# Substitutions in a minibinder against a BrnT family toxin

Target, a bacterial BrnT family toxin: MRTPRFEWNSGKAEANLRKHGISFEEAATAFEDDYAKLLPDTAHSDGEERFYLLGCTDQGHLLAICHCYRSAGEVIRLISARKADYHEVSIYREG

Starting minibinder, 65 residues: SLIVDMRLGRFLKRRVPSRTANRIIALFRMIEKGKMSFEEVPEEWQELVRQLKPLAKEIERELSQ

Backbone model:
Amino acid sequence: MRTPRFEWNSGKAEANLRKHGISFEEAATAFEDDYAKLLPDTAHSDGEERFYLLGCTDQGHLLAICHCYRSAGEVIRLISARKADYHEVSIYREG
Amino acid sequence: SLIVDMRLGRFLKRRVPSRTANRIIALFRMIEKGKMSFEEVPEEWQELVRQLKPLAKEIERELSQ
């Protein structure tokens, strides 16, 4: 199994689409970006370890995607997705 | 740090596809934070994950000089 499986809460996906205009279906495509950057989430968390992916989707949008890994990395759970800001664009290009 | 993870990514991308490299880095960081044990790493990736800690330490040492 080289391709991870994606999961998400449908209510959060609907809220994300309303708030940011980004579907989680599109966000999942950014994980195939060979140039994507994985960033740690430096925010405090008592729960699951979270990460951000800076990746370009199949629609050409550079996104910052909050997610976590389950089942020893076989499953990616999407938490939120939004367009990258100017600082994040700079990180993506510098790497 | 971001620089360390980027250099770990370059090491891994010579050996596995980019999407797999990112997953391996995430597993490594979860292990370091006590959120996952090494034995839970898929067997095919265990050797790569084992190599990441000494590599990260070497990179950190180089950056602090």

The binder lays its second helix across target strands that carry L38, F51 and Y69. Around this hydrophobic patch lie the target's acidic E32, D34 and E49, its A72–G73 loop and its N-terminal segment. Below, target residues are labelled as such, and all others belong to the binder.

All structures and binding effects are computed, and none of these binders has been made or assayed. Each mutant is built on and compared with the parent, meaning the best design at that point.

## Helix 2, from the acidic edge to the strands

Adding S18A to the binder should make no difference to binding. S18, at the start of helix 2, rests against target D34 and hydrogen-bonds to its backbone. Alanine keeps the packing without the bond, which suggests that the bond contributes little. The parent keeps serine.

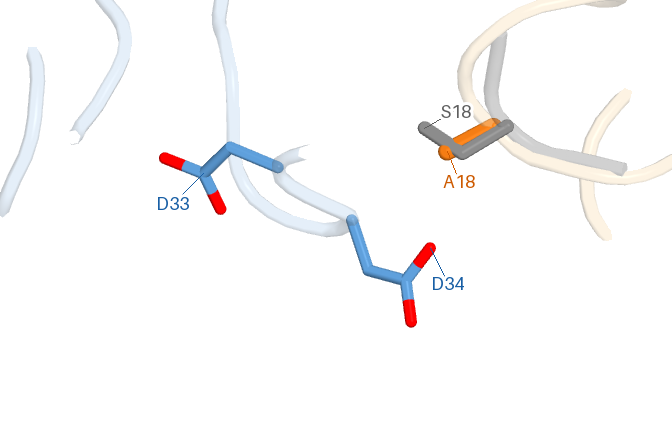
S18A beside target D33 and D34, with the old side chain gray, the new one orange and target residues blue. Only one of the repeated predictions is pictured each time, with dashes for its possible hydrogen bonds; only those that persist from model to model count as bonds in the text.

According to the structural model, S18K leaves binding unaffected. Lysine also touches target D34 and gives up the backbone hydrogen bond. Despite the opposite charges, no salt bridge forms, and the substitution is not retained.

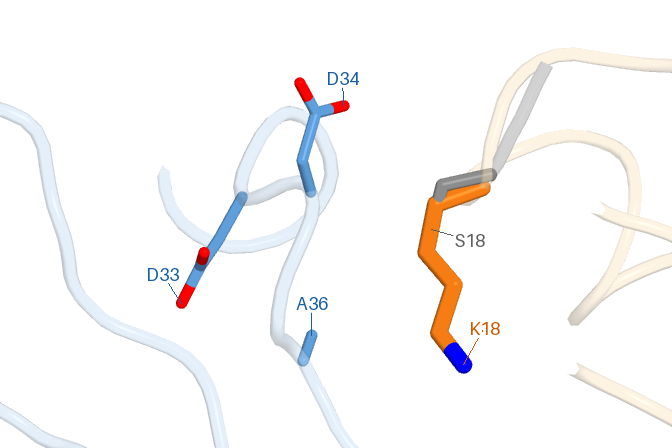
S18K with target D33, D34 and A36.

Mutant R29I is predicted to enhance affinity. R29, further along helix 2, has no stable contact with the target, whereas isoleucine packs against target F51. Covering this aromatic ring with a compact hydrophobic side chain probably accounts for the gain. The mutant becomes the parent.

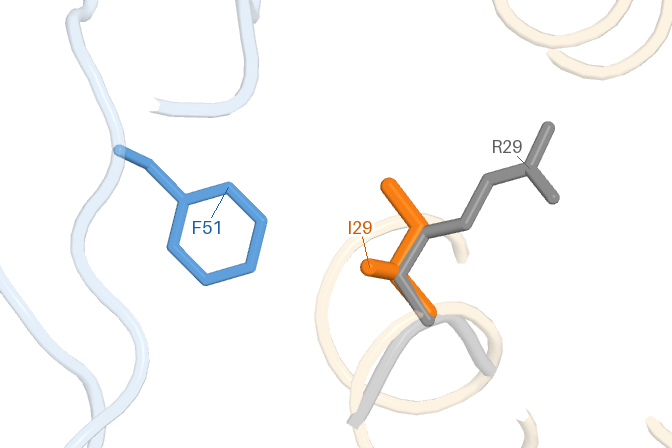
R29I with target F51.

Set against the parent, the I25L mutant is expected to bind more tightly. Both side chains meet target L38 from helix 2, but in the mutant N22 also hydrogen-bonds to the backbone of target A36. Leucine branches further from the main chain and suits a helix better, so it may seat this segment more comfortably. I25L is carried forward.

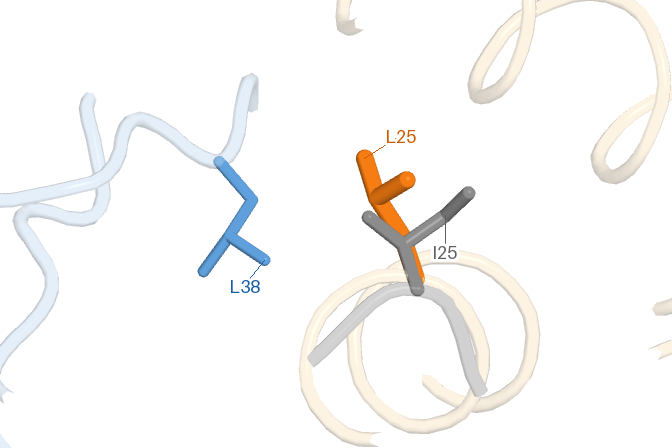
I25L with target L38.

With A26Y in place, modelled binding is much weaker than the parent's. A26 lies midway along helix 2 against target F51 and Y69. Tyrosine extends to target A72 and G73 as well, but S18 and N22 lose their hydrogen bonds to the target backbone, while R10 and K13 gain such bonds. The ring is probably too bulky for this site and shifts the binder. Alanine stays.

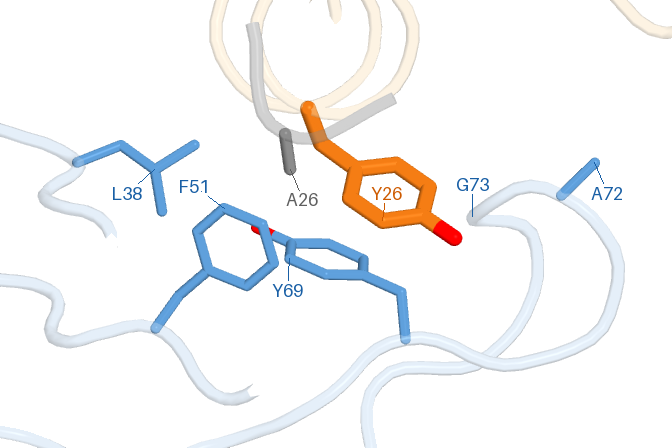
A26Y among target L38, F51, Y69, A72 and G73.

Due to R19T, the predicted interaction is greatly reinforced. R19, early in helix 2, packs against target E32 and forms a salt bridge with it. Threonine loses the bridge but touches target P4 and F31 as well as E32. Elsewhere, K13 is no longer close to the like-charged target K37 and bonds to the backbone of target D34, R10 bonds to the backbone of target G95, and S18 moves its hydrogen bond to the side chain of target D34. The gain may owe as much to this wider adjustment as to threonine itself. R19T joins the parent.

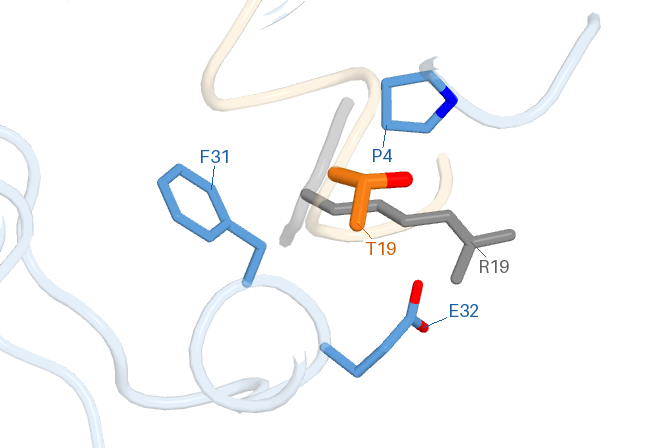
R19T with target P4, F31 and E32.

Adding S18R and R23A together should make binding tighter. R18 replaces serine's hydrogen bond to target D34 with a salt bridge and lies along target E32 and D34. At position 23, alanine keeps the contact with target Y69 but gives up arginine's packing against target P4 and its bonds to the backbone of target R2 and G73. T19 gains hydrogen bonds to target E32 and the backbone of target F31. Neither substitution can be credited alone, and both are carried forward.

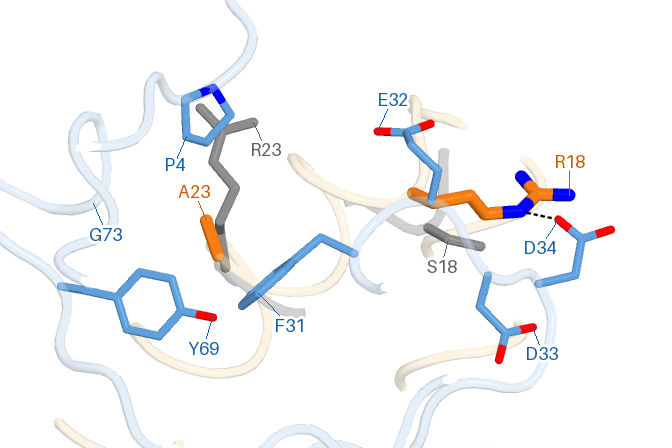
S18R and R23A with target P4, F31, E32, D33, D34, Y69 and G73.

According to the structural model, T19R combined with A26I sharply decreases binding. Arginine trades threonine's hydrogen bonds for a salt bridge to target E32 and a bond to the backbone of target P4. Isoleucine adds target L38 to the aromatic contacts of position 26, while L25 loses target L38 and I29 loses target P40. This pattern suggests crowding under helix 2, although this mutant alone cannot separate the substitutions. Neither is kept.

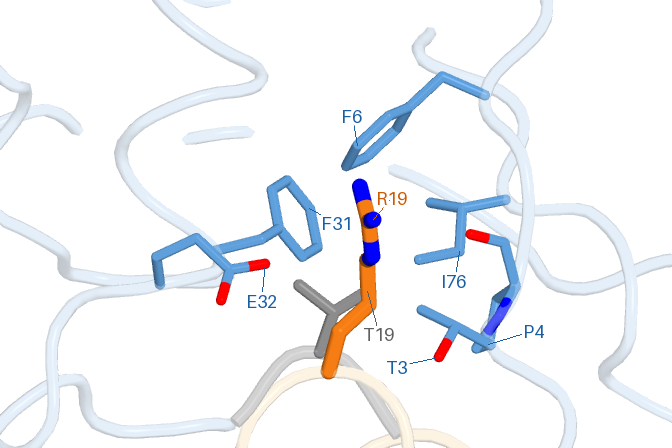
T19R in the double mutant, with target T3, P4, F6, F31, E32 and I76.

## The target's acidic loop and N-terminal segment

Mutant K13R is predicted to lower affinity severely. From helix 1, K13 hydrogen-bonds to the backbone of target D34 and A36. Arginine keeps only the bond to target D34, and a new contact between R18 and target D33 does not compensate. Lysine's compact ammonium group may fit between these backbone carbonyls better than a broad, flat guanidinium. The parent retains K13.

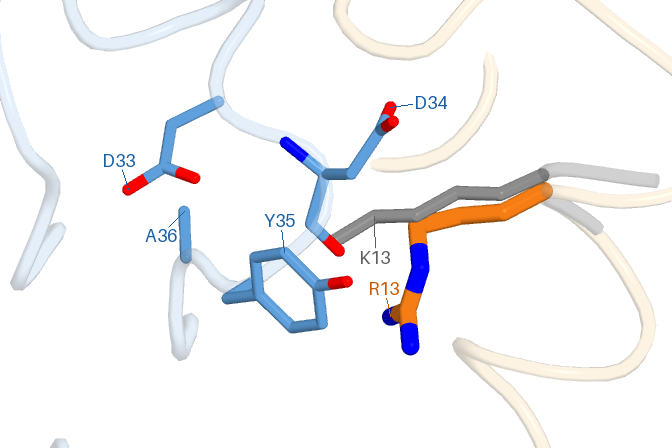
K13R beside target D33, D34, Y35 and A36.

The single mutant T19R and the parent are expected to bind about equally well. Arginine leaves target F31 but reaches target F6 and I76, bonds to the backbone of target P4 and pairs with target E32. Threonine is retained, though its earlier advantage apparently depends on the surrounding sequence, which now includes R18 and A23. The result also points to A26I as the main liability in the T19R/A26I mutant.

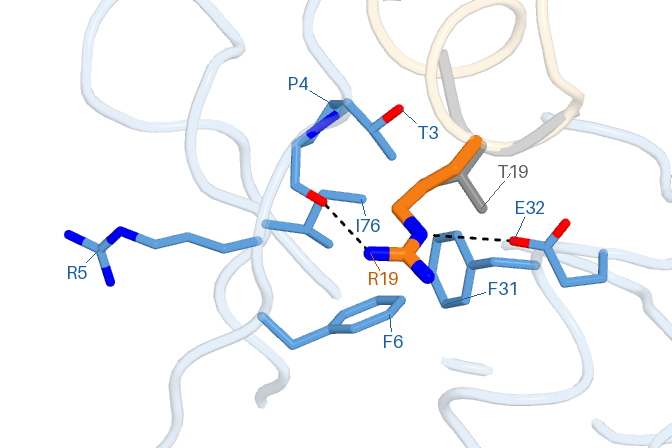
T19R alone, with target T3, P4, R5, F6, F31, E32 and I76.

With A23L and E40K in place, computed binding is far weaker than the parent's. Leucine touches target G73 in addition to target Y69, while loop position 40 only grazes target A72 with either charge. K13 loses its backbone hydrogen bonds and R18 leaves target E32, despite new contacts from R18, N22 and K33. The larger residue at 23 may displace the binder, but its effect is not isolated. The pair is discarded.

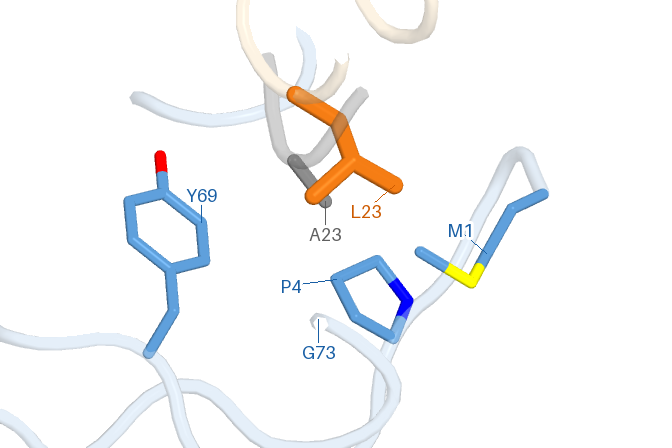
A23L with target M1, P4, Y69 and G73.

Due to T20H, the modelled interaction is badly undermined. T20, in helix 2, only brushes target residues M1 to P4. Histidine presses against target R2 and P4 and bonds to the backbone of the former, but W45 loses target P4, P42 loses target E74 and K35 loses target E49. The ring seems to make its contacts at the expense of more useful packing. Threonine stays.

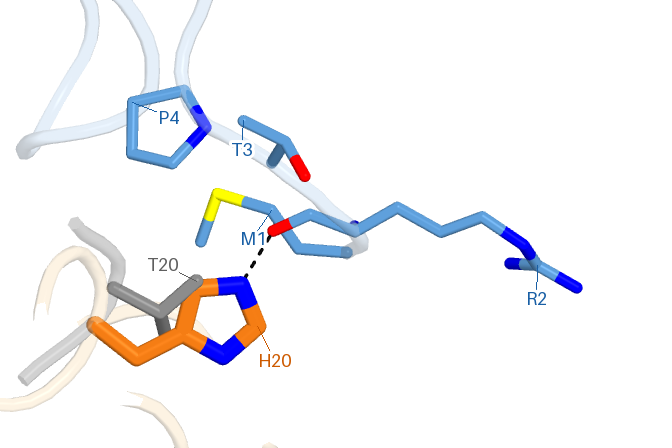
T20H with target M1, R2, T3 and P4.

## The rim and the target's Y69 patch

Adding M6Q should leave binding about the same. M6, in helix 1, touches target K37 and the C-terminal target G95. Glutamine keeps only the first of these, so the terminal contact appears dispensable. The parent is unchanged.

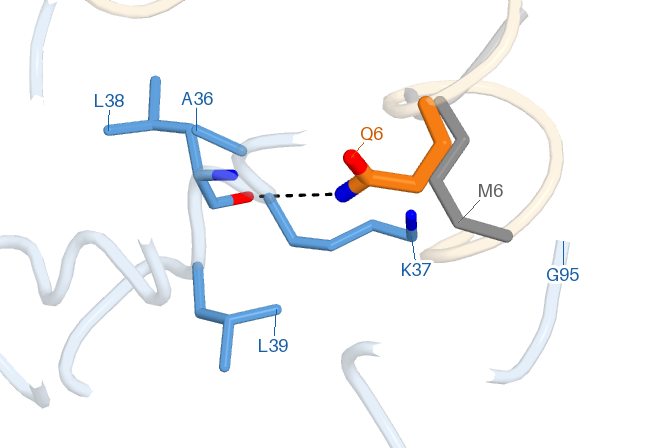
M6Q with target A36, K37, L38, L39 and G95.

According to the structural model, R18K has no appreciable effect on binding. Lysine still lies along target E32 and D34 but lacks the salt bridge. Together with the neutral S18A and S18K results, this suggests that position 18 depends little on any particular polar bond. Arginine remains.

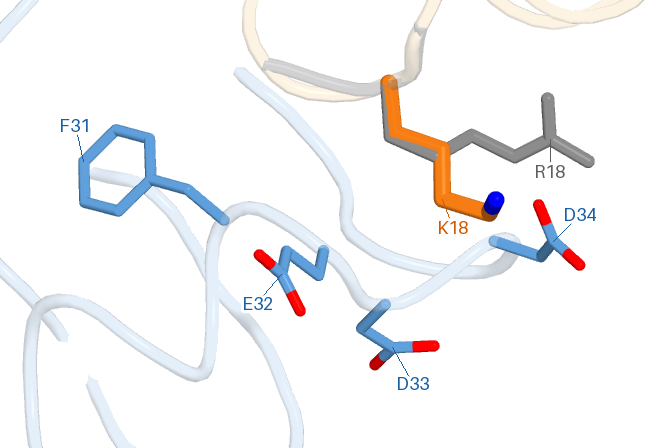
R18K with target F31, E32, D33 and D34.

Mutant E40W is predicted to preserve affinity. Glutamate and tryptophan alike make only glancing contact with target A72 from this loop, so the large ring presumably finds little surface to bury. It is not adopted.

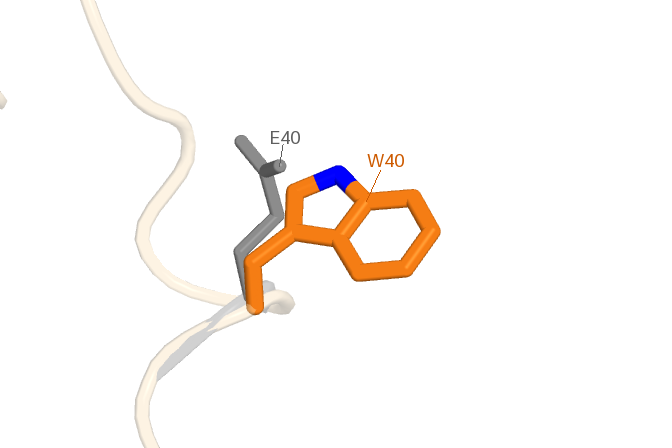
E40W, with no target residue close enough to be drawn.

Set against the parent, the A23G mutant is expected to bind far more weakly. Removing the methyl group nearly abolishes contact with target Y69, and glycine may also destabilize helix 2. New packing of I3 against target P40 and a hydrogen bond from T20 to target T3 do not offset the loss. Alanine is retained.

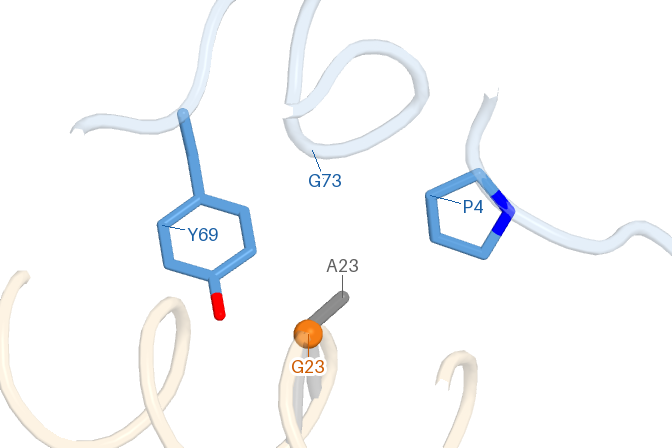
A23G with target P4, Y69 and G73.

## The whole interface

The best design carries S18R, R19T, R23A, I25L and R29I. It is predicted to bind far better than the starting design, and its interface is modelled with confidence.

Final sequence: SLIVDMRLGRFLKRRVPRTTANAILALFIMIEKGKMSFEEVPEEWQELVRQLKPLAKEIERELSQ

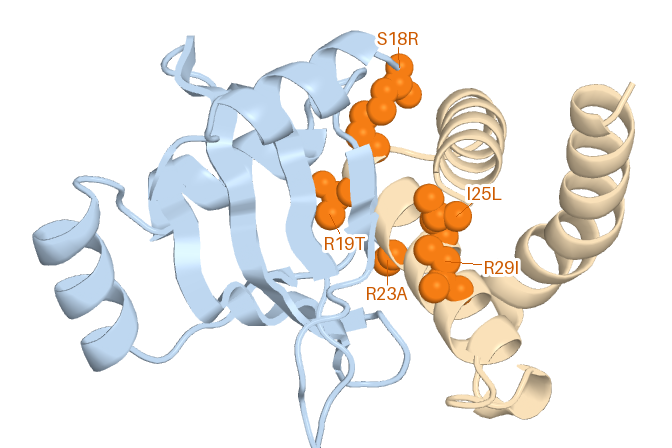
The final complex, with the target pale blue, the binder pale orange and side chains that differ from the start as orange spheres.

The predictions favor a helix that fits closely over the target's hydrophobic strands, with leucine at 25 against target L38 and isoleucine at 29 against target P40 and F51. Alanine suits position 23, facing target Y69, and position 26, facing target F51 and Y69. At the polar edge, lysine is preferred at 13, where it bonds to the backbone of target D34 and A36. Threonine at 19 fits beside target P4, F31 and E32, although arginine does as well once R18 and A23 are present. Positions 6, 18 and 40 tolerate the single substitutions tried.

The predictions disfavor added bulk at 26, histidine at 20, arginine at 13 and glycine at 23, with leucine at 23 also suspect. On this target, a larger side chain that adds contacts of its own is a poor trade when it disturbs the fit of its neighbours.